# Nanobody design against a pyridoxamine 5'-phosphate oxidase family protein

The target was a pyridoxamine 5'-phosphate oxidase family protein from Actinomycetes.

Target sequence: MMPRRHQITMTPAEIADFLDREKTLVLGVQRPEAPHLTAMWFVRRGSDLLLWTYARSQKAVSARRHGRASVLVESGTTYETLQGLSADCDVEIVEDPDDVLAIGAAIADRYGSAMLSADSADGRAAELRAAGRRRIGLVLHPTRYRTWDHRKLGATTTTTAT

Starting nanobody, numbered sequentially along the chain: QVQLVESGGGLVQAGDSLRLACAASGITSRIRIMGWFRQAPGKEREYIARIKISIETGYYADSVKGRYTISRDNAKNTAYLQMNSLKPEDTANYYCAAALKSSSGTKPEEYDYWGQGTQVTVSS

Predicted starting complex, target first:
Amino acid sequence: MMPRRHQITMTPAEIADFLDREKTLVLGVQRPEAPHLTAMWFVRRGSDLLLWTYARSQKAVSARRHGRASVLVESGTTYETLQGLSADCDVEIVEDPDDVLAIGAAIADRYGSAMLSADSADGRAAELRAAGRRRIGLVLHPTRYRTWDHRKLGATTTTTAT
Amino acid sequence: QVQLVESGGGLVQAGDSLRLACAASGITSRIRIMGWFRQAPGKEREYIARIKISIETGYYADSVKGRYTISRDNAKNTAYLQMNSLKPEDTANYYCAAALKSSSGTKPEEYDYWGQGTQVTVSS
């Protein structure tokens, strides 16, 4: 018996928890020949996803041209533990240097010493400014989600109770 | 359609604090920036502060930096302006504004919706 899709979809709270747990987002942007896909660090703010990238990158060029992107976040090593989220997003381009640094700081808070390694607050601020040089921010506004949580299949023991 | 209602204005003495609130209602999910401006008699509307919703960061005009703090309660769709160490030159009508597009947020023409204003009077 094939499960109905809505039986394994995530609630808004589960989406937030999943995005706060998972470390890597795959960003998809349009190109003439094929989509450009890259793995990126990100941070969630409400329903929005904050990223940053070099201003001259394919990601930035395509996002600026089309104003749209797709995202994928997934996990699990067995069929029964697969979880995922795909979203269509509007893309907000952030170019103001102070705003770019604010996005970078939010990402740095999430990834800690993997991103900023200096021992002092001034040293970390200098690292952040250096990392933000020639970058832009991308704020993704999801407009449509597609989600699945196969752990809900393991919870469907109720099919034997009726 | 977004409606903005300011509150919290009043008469205070120099050195006092006030907290202004701006409650947003209507289709608020499209708001990208909420800002505060002020206008003294005979003057043009002056940028004071803004908060960029998606990055949750407040920014300030030099004239108020260190004395004012902008914040937002996401659940109530309300922006706040905490004003400390008030001076007589802070006397003005204070306006809340909301923008549906990303921008610098420092110019009145970048804002799509405005409140009616709340008066702050600081006596010496």

All structures and shifts in binding described here came from computation, not experiment.

## 1. K107R

K107R exchanged one positive side chain for another in CDR3 of the starting nanobody, which had no reliable placement on the target. The variant was predicted to bind about as strongly as this first baseline. Its placement was also uncertain, leaving no contacts to interpret, and the substitution was dropped.

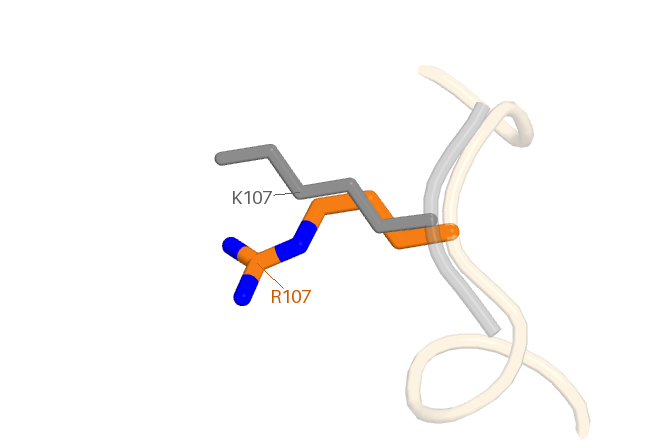
K107R, with no target residue near enough to draw; close-ups show the old side chain in gray, the new one in orange and target residues in blue. Dashes in these pictures mark polar contacts in a single prediction; only those that persist from model to model count as bonds in the text.

## 2. E56Q

E56Q removed a negative charge from CDR2, where no contacts could be assigned to the glutamate. Modeling suggested that it loosened binding relative to the baseline. The mutant also lacked a dependable pose, so contacts could not explain the loss. E56 stayed.

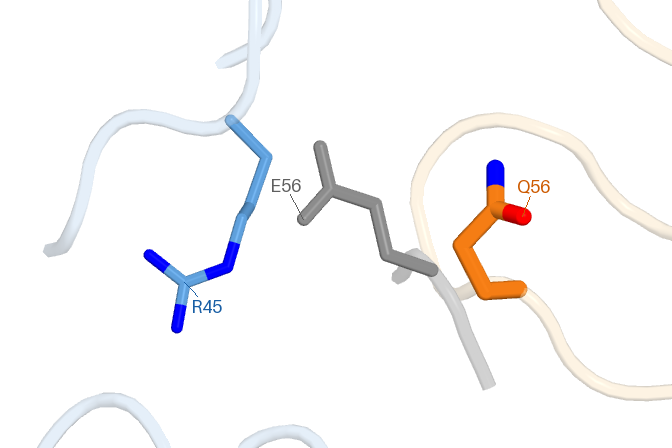
E56Q, shown with target R45.

## 3. Y59H

Y59H put a smaller ring in place of a CDR2 tyrosine with no assignable contacts. Against the baseline, it won on predicted binding by a wide margin, and it became the new baseline.

The nanobody now had a defined pose, although H59 itself only grazed D96 in a target loop. So faint a contact hardly explained the gain, and removing the bulky tyrosine may have mattered more than adding histidine.

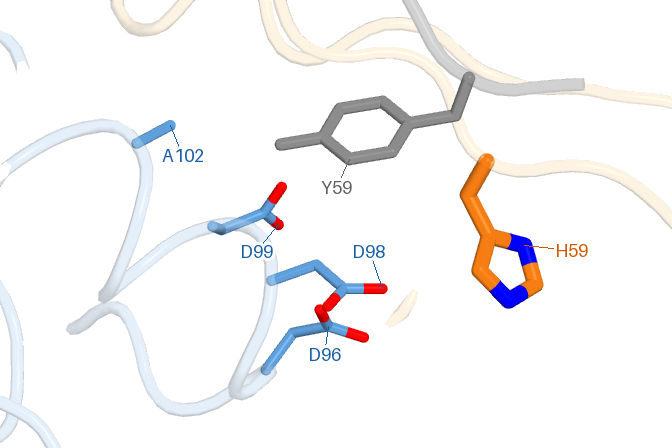
Y59H, shown with target D96, D98, D99 and A102.

## 4. K52Q/G58T

Both substitutions lay in CDR2. K52 had rested against D99 on a target helix and formed a salt bridge with it, while G58 had no lasting contact. The K52Q/G58T variant was predicted to bind more strongly than the baseline, and both substitutions were carried forward.

Q52 stayed against target D99, now with a hydrogen bond, and T58 made no steady contact. Elsewhere, binder S102 lost a hydrogen bond to the backbone of target I93. Position 52 apparently did not need a charge, but the contacts did not account for the gain, and neither substitution could be credited alone.

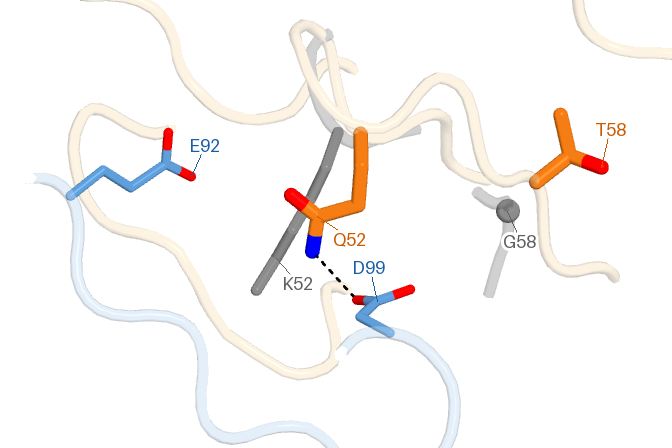
K52Q/G58T, shown with target E92 and D99.

## 5. S104Y

S104Y placed a large aromatic side chain in CDR3, where serine had only brushed target D96. The modeled complex suggested much looser binding than the baseline's. Y104 lay against D96, where the ring may have crowded the loop or shielded the carboxylate from water without offsetting its charge. Serine was retained.

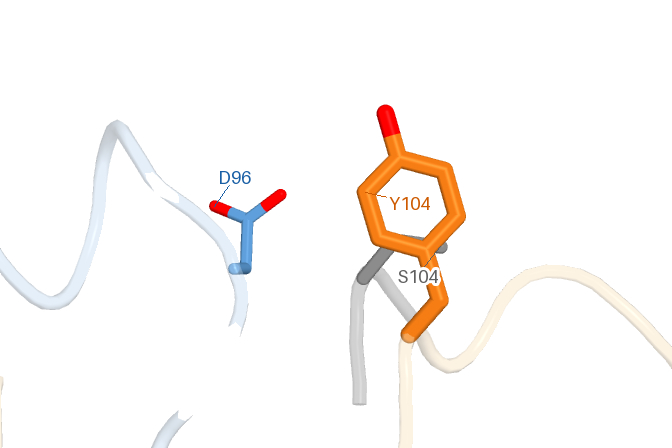
S104Y, shown with target D96.

## 6. R32L/R50Y/S54Y/I55V

In CDR1, R32 had lain against target strand residues E92 and H141, forming a salt bridge with E92. In CDR2, R50 had paired with target D99, S54 had hydrogen-bonded to target D48, and I55 had nestled against target V94, D99 and I103. Against the baseline, R32L/R50Y/S54Y/I55V lost heavily on computed binding and was discarded.

The mutant could not be placed reliably. Lost charge pairing, added bulk at 54 and a shorter hydrophobic side chain at 55 were all plausible causes, but could not be separated.

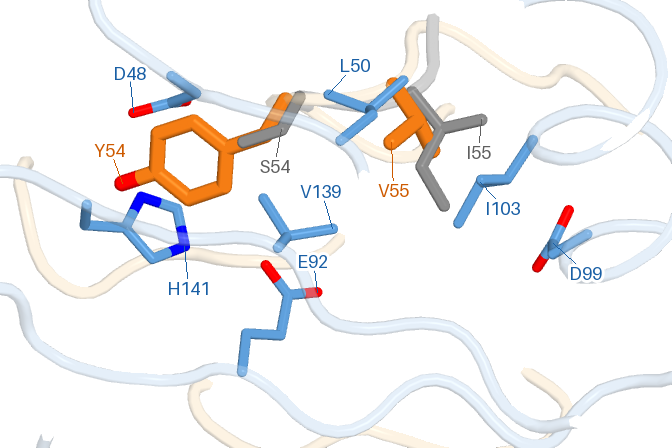
S54Y and I55V laid onto the earlier design's pose, with target residues including D48, L50, D99 and I103.

## 7. S104N

S104N replaced the CDR3 serine at the fringe of target D96 with a somewhat larger polar residue. The variant was predicted to bind less strongly than the baseline and was not kept. Like tyrosine, asparagine made fuller contact with D96, though at a smaller predicted cost. Together the two suggested a penalty that grew with side-chain size.

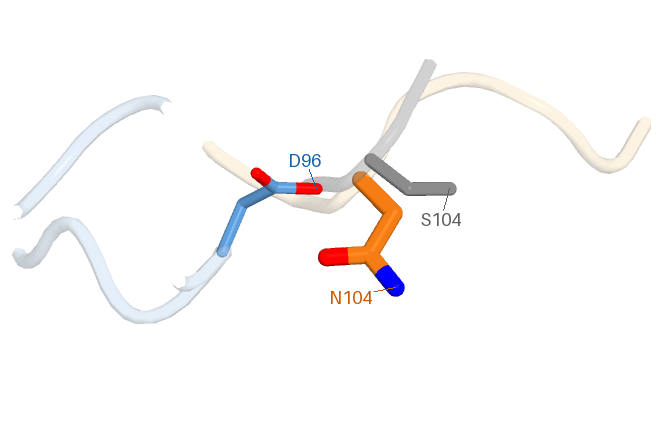
S104N, shown with target D96.

## 8. R32H/Q52K/S54E/I55K

This mutant altered binder R32, which had contacted target E92 and H141, and binder Q52 and S54, which had hydrogen-bonded to target D99 and D48, respectively. It also replaced binder I55, seated against target V94, D99 and I103. Modeling suggested that the set greatly loosened binding, so the baseline stood.

No dependable pose remained. Glutamate at 54 may have been repelled by target D48, and lysine at 55 would have brought a charge onto a largely hydrophobic patch. Neither effect was isolated.

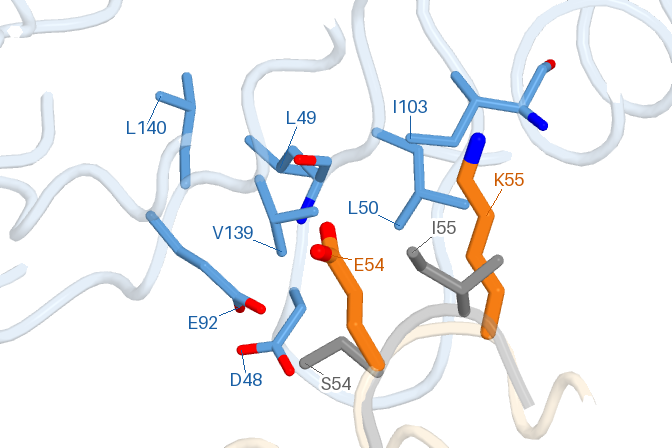
I55K and S54E laid onto the earlier design's pose, with target residues including D48, L50, I103 and V139.

## 9. I55N/S104N

I55N/S104N put a polar amide where the CDR2 isoleucine had met target V94, D99 and I103, and again replaced the serine near target D96. Against the baseline, it lost on predicted binding by a wide margin and was set aside.

The mutant had no reliable placement. Because S104N alone had been less damaging, I55N appeared to add a penalty of its own. Asparagine is close to isoleucine in size, which pointed to a need for hydrophobic character at 55.

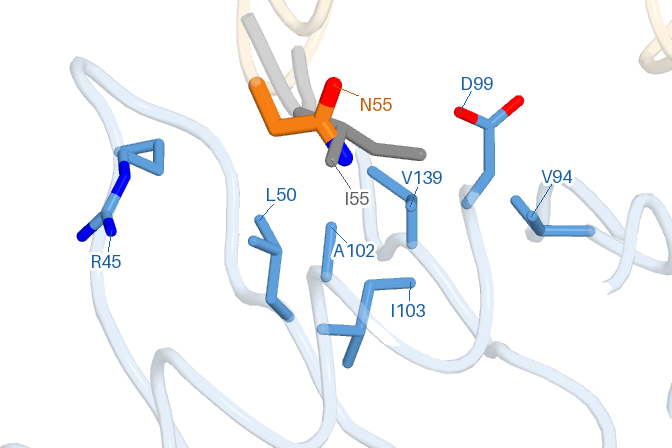
I55N laid onto the earlier design's pose, with target residues including V94, D99, I103 and V139.

## 10. R32K/R50K/S54R/T57Y

Binder R32 and R50 had formed salt bridges with target E92 and D99, respectively, while S54 and T57 in CDR2 had hydrogen-bonded to target D48 and D99. The R32K/R50K/S54R/T57Y variant was predicted to bind far less strongly, and the baseline was unchanged.

Its pose was uncertain despite the extra positive charge offered to an acidic surface. Larger residues at 54 and 57 may have disrupted close hydrogen bonds, or lysine may have failed to match arginine's geometry.

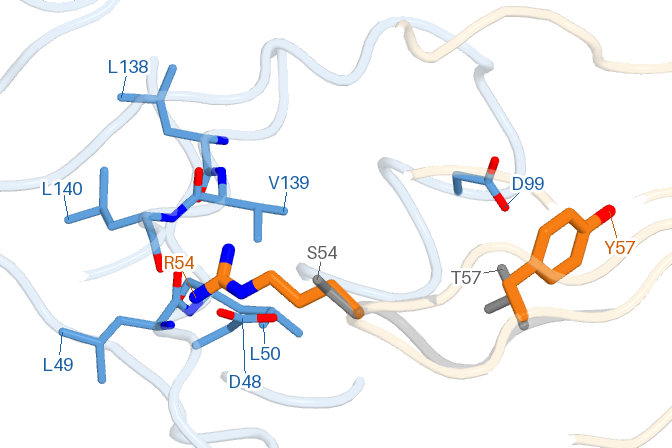
S54R and T57Y laid onto the earlier design's pose, with target residues including D48, L50, D99 and V139.

## 11. H59A

H59A trimmed a CDR2 histidine that had no persistent target contact in this baseline. The modeled complex suggested tighter binding, and the mutant became the baseline.

A59 made no steady contact either, but binder Q52 left target D99 and hydrogen-bonded to target E92. Tyrosine to histidine to alanine had improved the prediction at each step, so a smaller side chain may have helped indirectly by letting CDR2 settle differently.

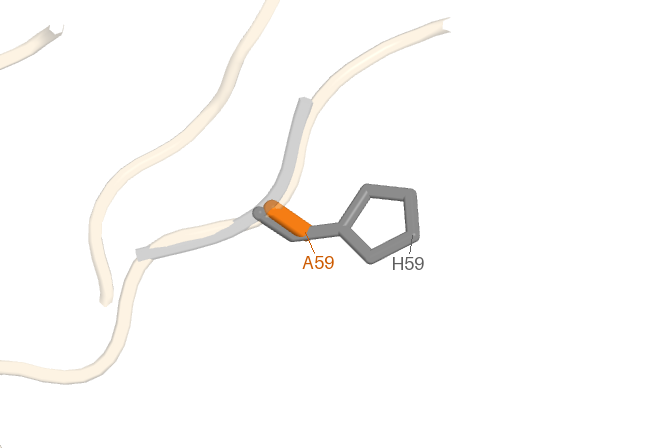
H59A, with no target residue near enough to draw.

## 12. P108V

P108V replaced a CDR3 proline that had no lasting contact with the target. Against the baseline, it roughly tied on computed binding. Valine did not engage the target either, suggesting some tolerance at a position outside the interface. Proline stayed.

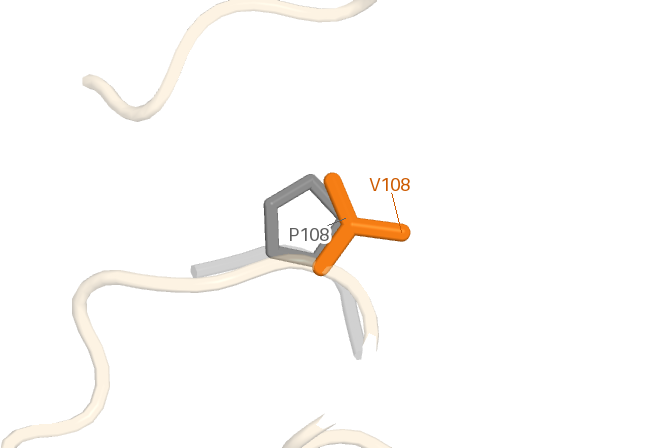
P108V, with no target residue near enough to draw.

## 13. Q52H/E56G/K107R/E110D

In CDR2, Q52 had hydrogen-bonded to target E92, and E56 had skimmed target R45. K107 and E110 in CDR3 had no steady contacts. The Q52H/E56G/K107R/E110D variant was predicted to bind more strongly, and all four substitutions entered the baseline.

H52 preserved the hydrogen bond to target E92, while the other three made no lasting contact, leaving the gain unexplained by contacts. Glycine may have eased the loop's turn; loss of the negative charge was a less likely reason, since E56Q had fared worse. K107R had been roughly neutral alone, but in a design without a defined pose.

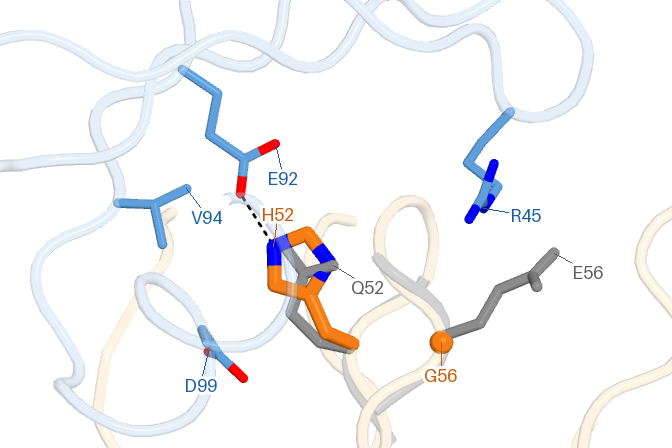
Q52H and E56G, shown with target R45, E92, V94 and D99.

## 14. R32S

R32S shortened the CDR1 arginine that had lain across target E92 and H141, with a salt bridge to the first and a hydrogen bond to the second. The modeled complex suggested essentially unchanged binding, and the baseline kept arginine.

S32 hydrogen-bonded to target E92, while binder S102 lost its own hydrogen bond to that residue. Binder R30 gained a salt bridge with target D90, and binder I55 gained contact with target L50. These adjustments may have compensated for the missing arginine.

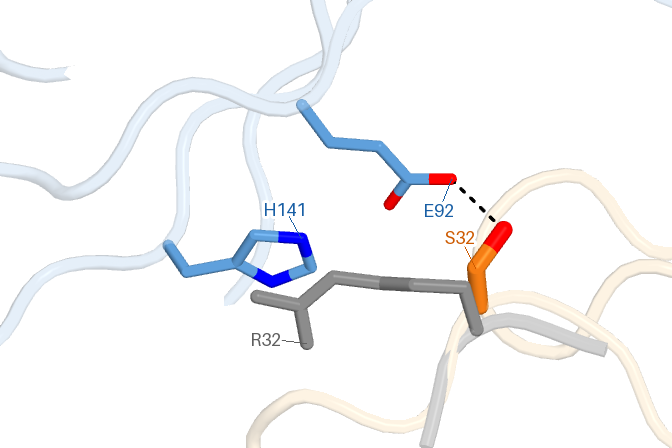
R32S, shown with target E92 and H141.

## 15. R50L/S54D/S102N/S104Q

In CDR2, R50 had formed salt bridges with target D96 and D99, and S54 had hydrogen-bonded to target D48. In CDR3, S102 had contacted target E92 and V94, and S104 had grazed target D96. Against the baseline, R50L/S54D/S102N/S104Q lost heavily on predicted binding and was dropped.

The nanobody adopted a different pose. Its L50 had no steady partner, and D54 sat near the like charge of target D99. N102 hydrogen-bonded to target D98 and lay against target A102, while Q104 made only glancing contacts. The new bonds apparently could not offset the lost salt bridges and added repulsion, though no single cause was isolated.

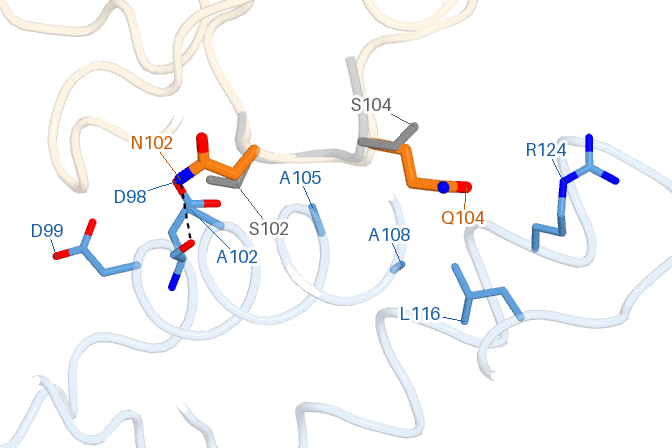
S102N and S104Q, with the old binder laid onto the new pose and target residues including D98, D99 and A102.

## The best design and what the predictions favored

The best design was mutant 13, carrying K52H/E56G/G58T/Y59A/K107R/E110D relative to the start. It had a confidently modeled interface and was predicted to bind far better than the starting nanobody.

Final sequence: QVQLVESGGGLVQAGDSLRLACAASGITSRIRIMGWFRQAPGKEREYIARIHISIGTTAYADSVKGRYTISRDNAKNTAYLQMNSLKPEDTANYYCAAALKSSSGTRPEDYDYWGQGTQVTVSS

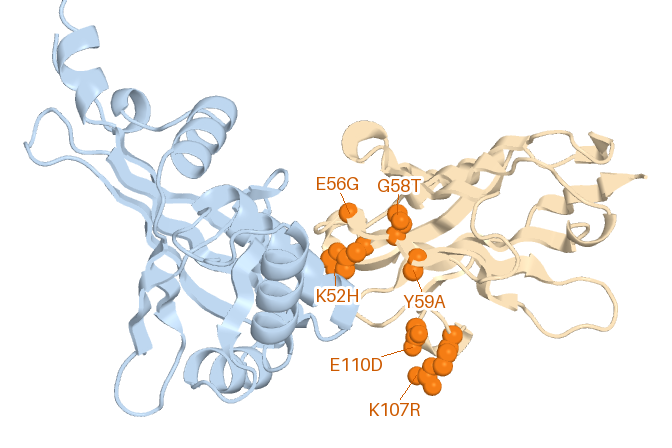
The final complex, with the target in pale blue, the binder in pale orange and side chains that differ from the start as orange spheres.

The predictions favored a hydrophobic anchor surrounded by partners for the target's acidic residues. Binder I55 supplied the anchor against target V94, I103 and V139, alongside D99, and binder R50 paired with target D96 and D99. Small hydroxyl side chains at binder positions 54, 57 and 102 hydrogen-bonded to target D48, D99 and E92, respectively, although these positions and R50 were changed only in combinations. Binder H52 and R32 also engaged target E92, with serine serving about as well at 32.

Small residues were favored at binder positions 59 and 104 despite little direct contact. The predictions argued against a polar residue at 55 or added bulk at 104 and, less directly, against large or acidic residues at 54 and the loss of arginine at 50.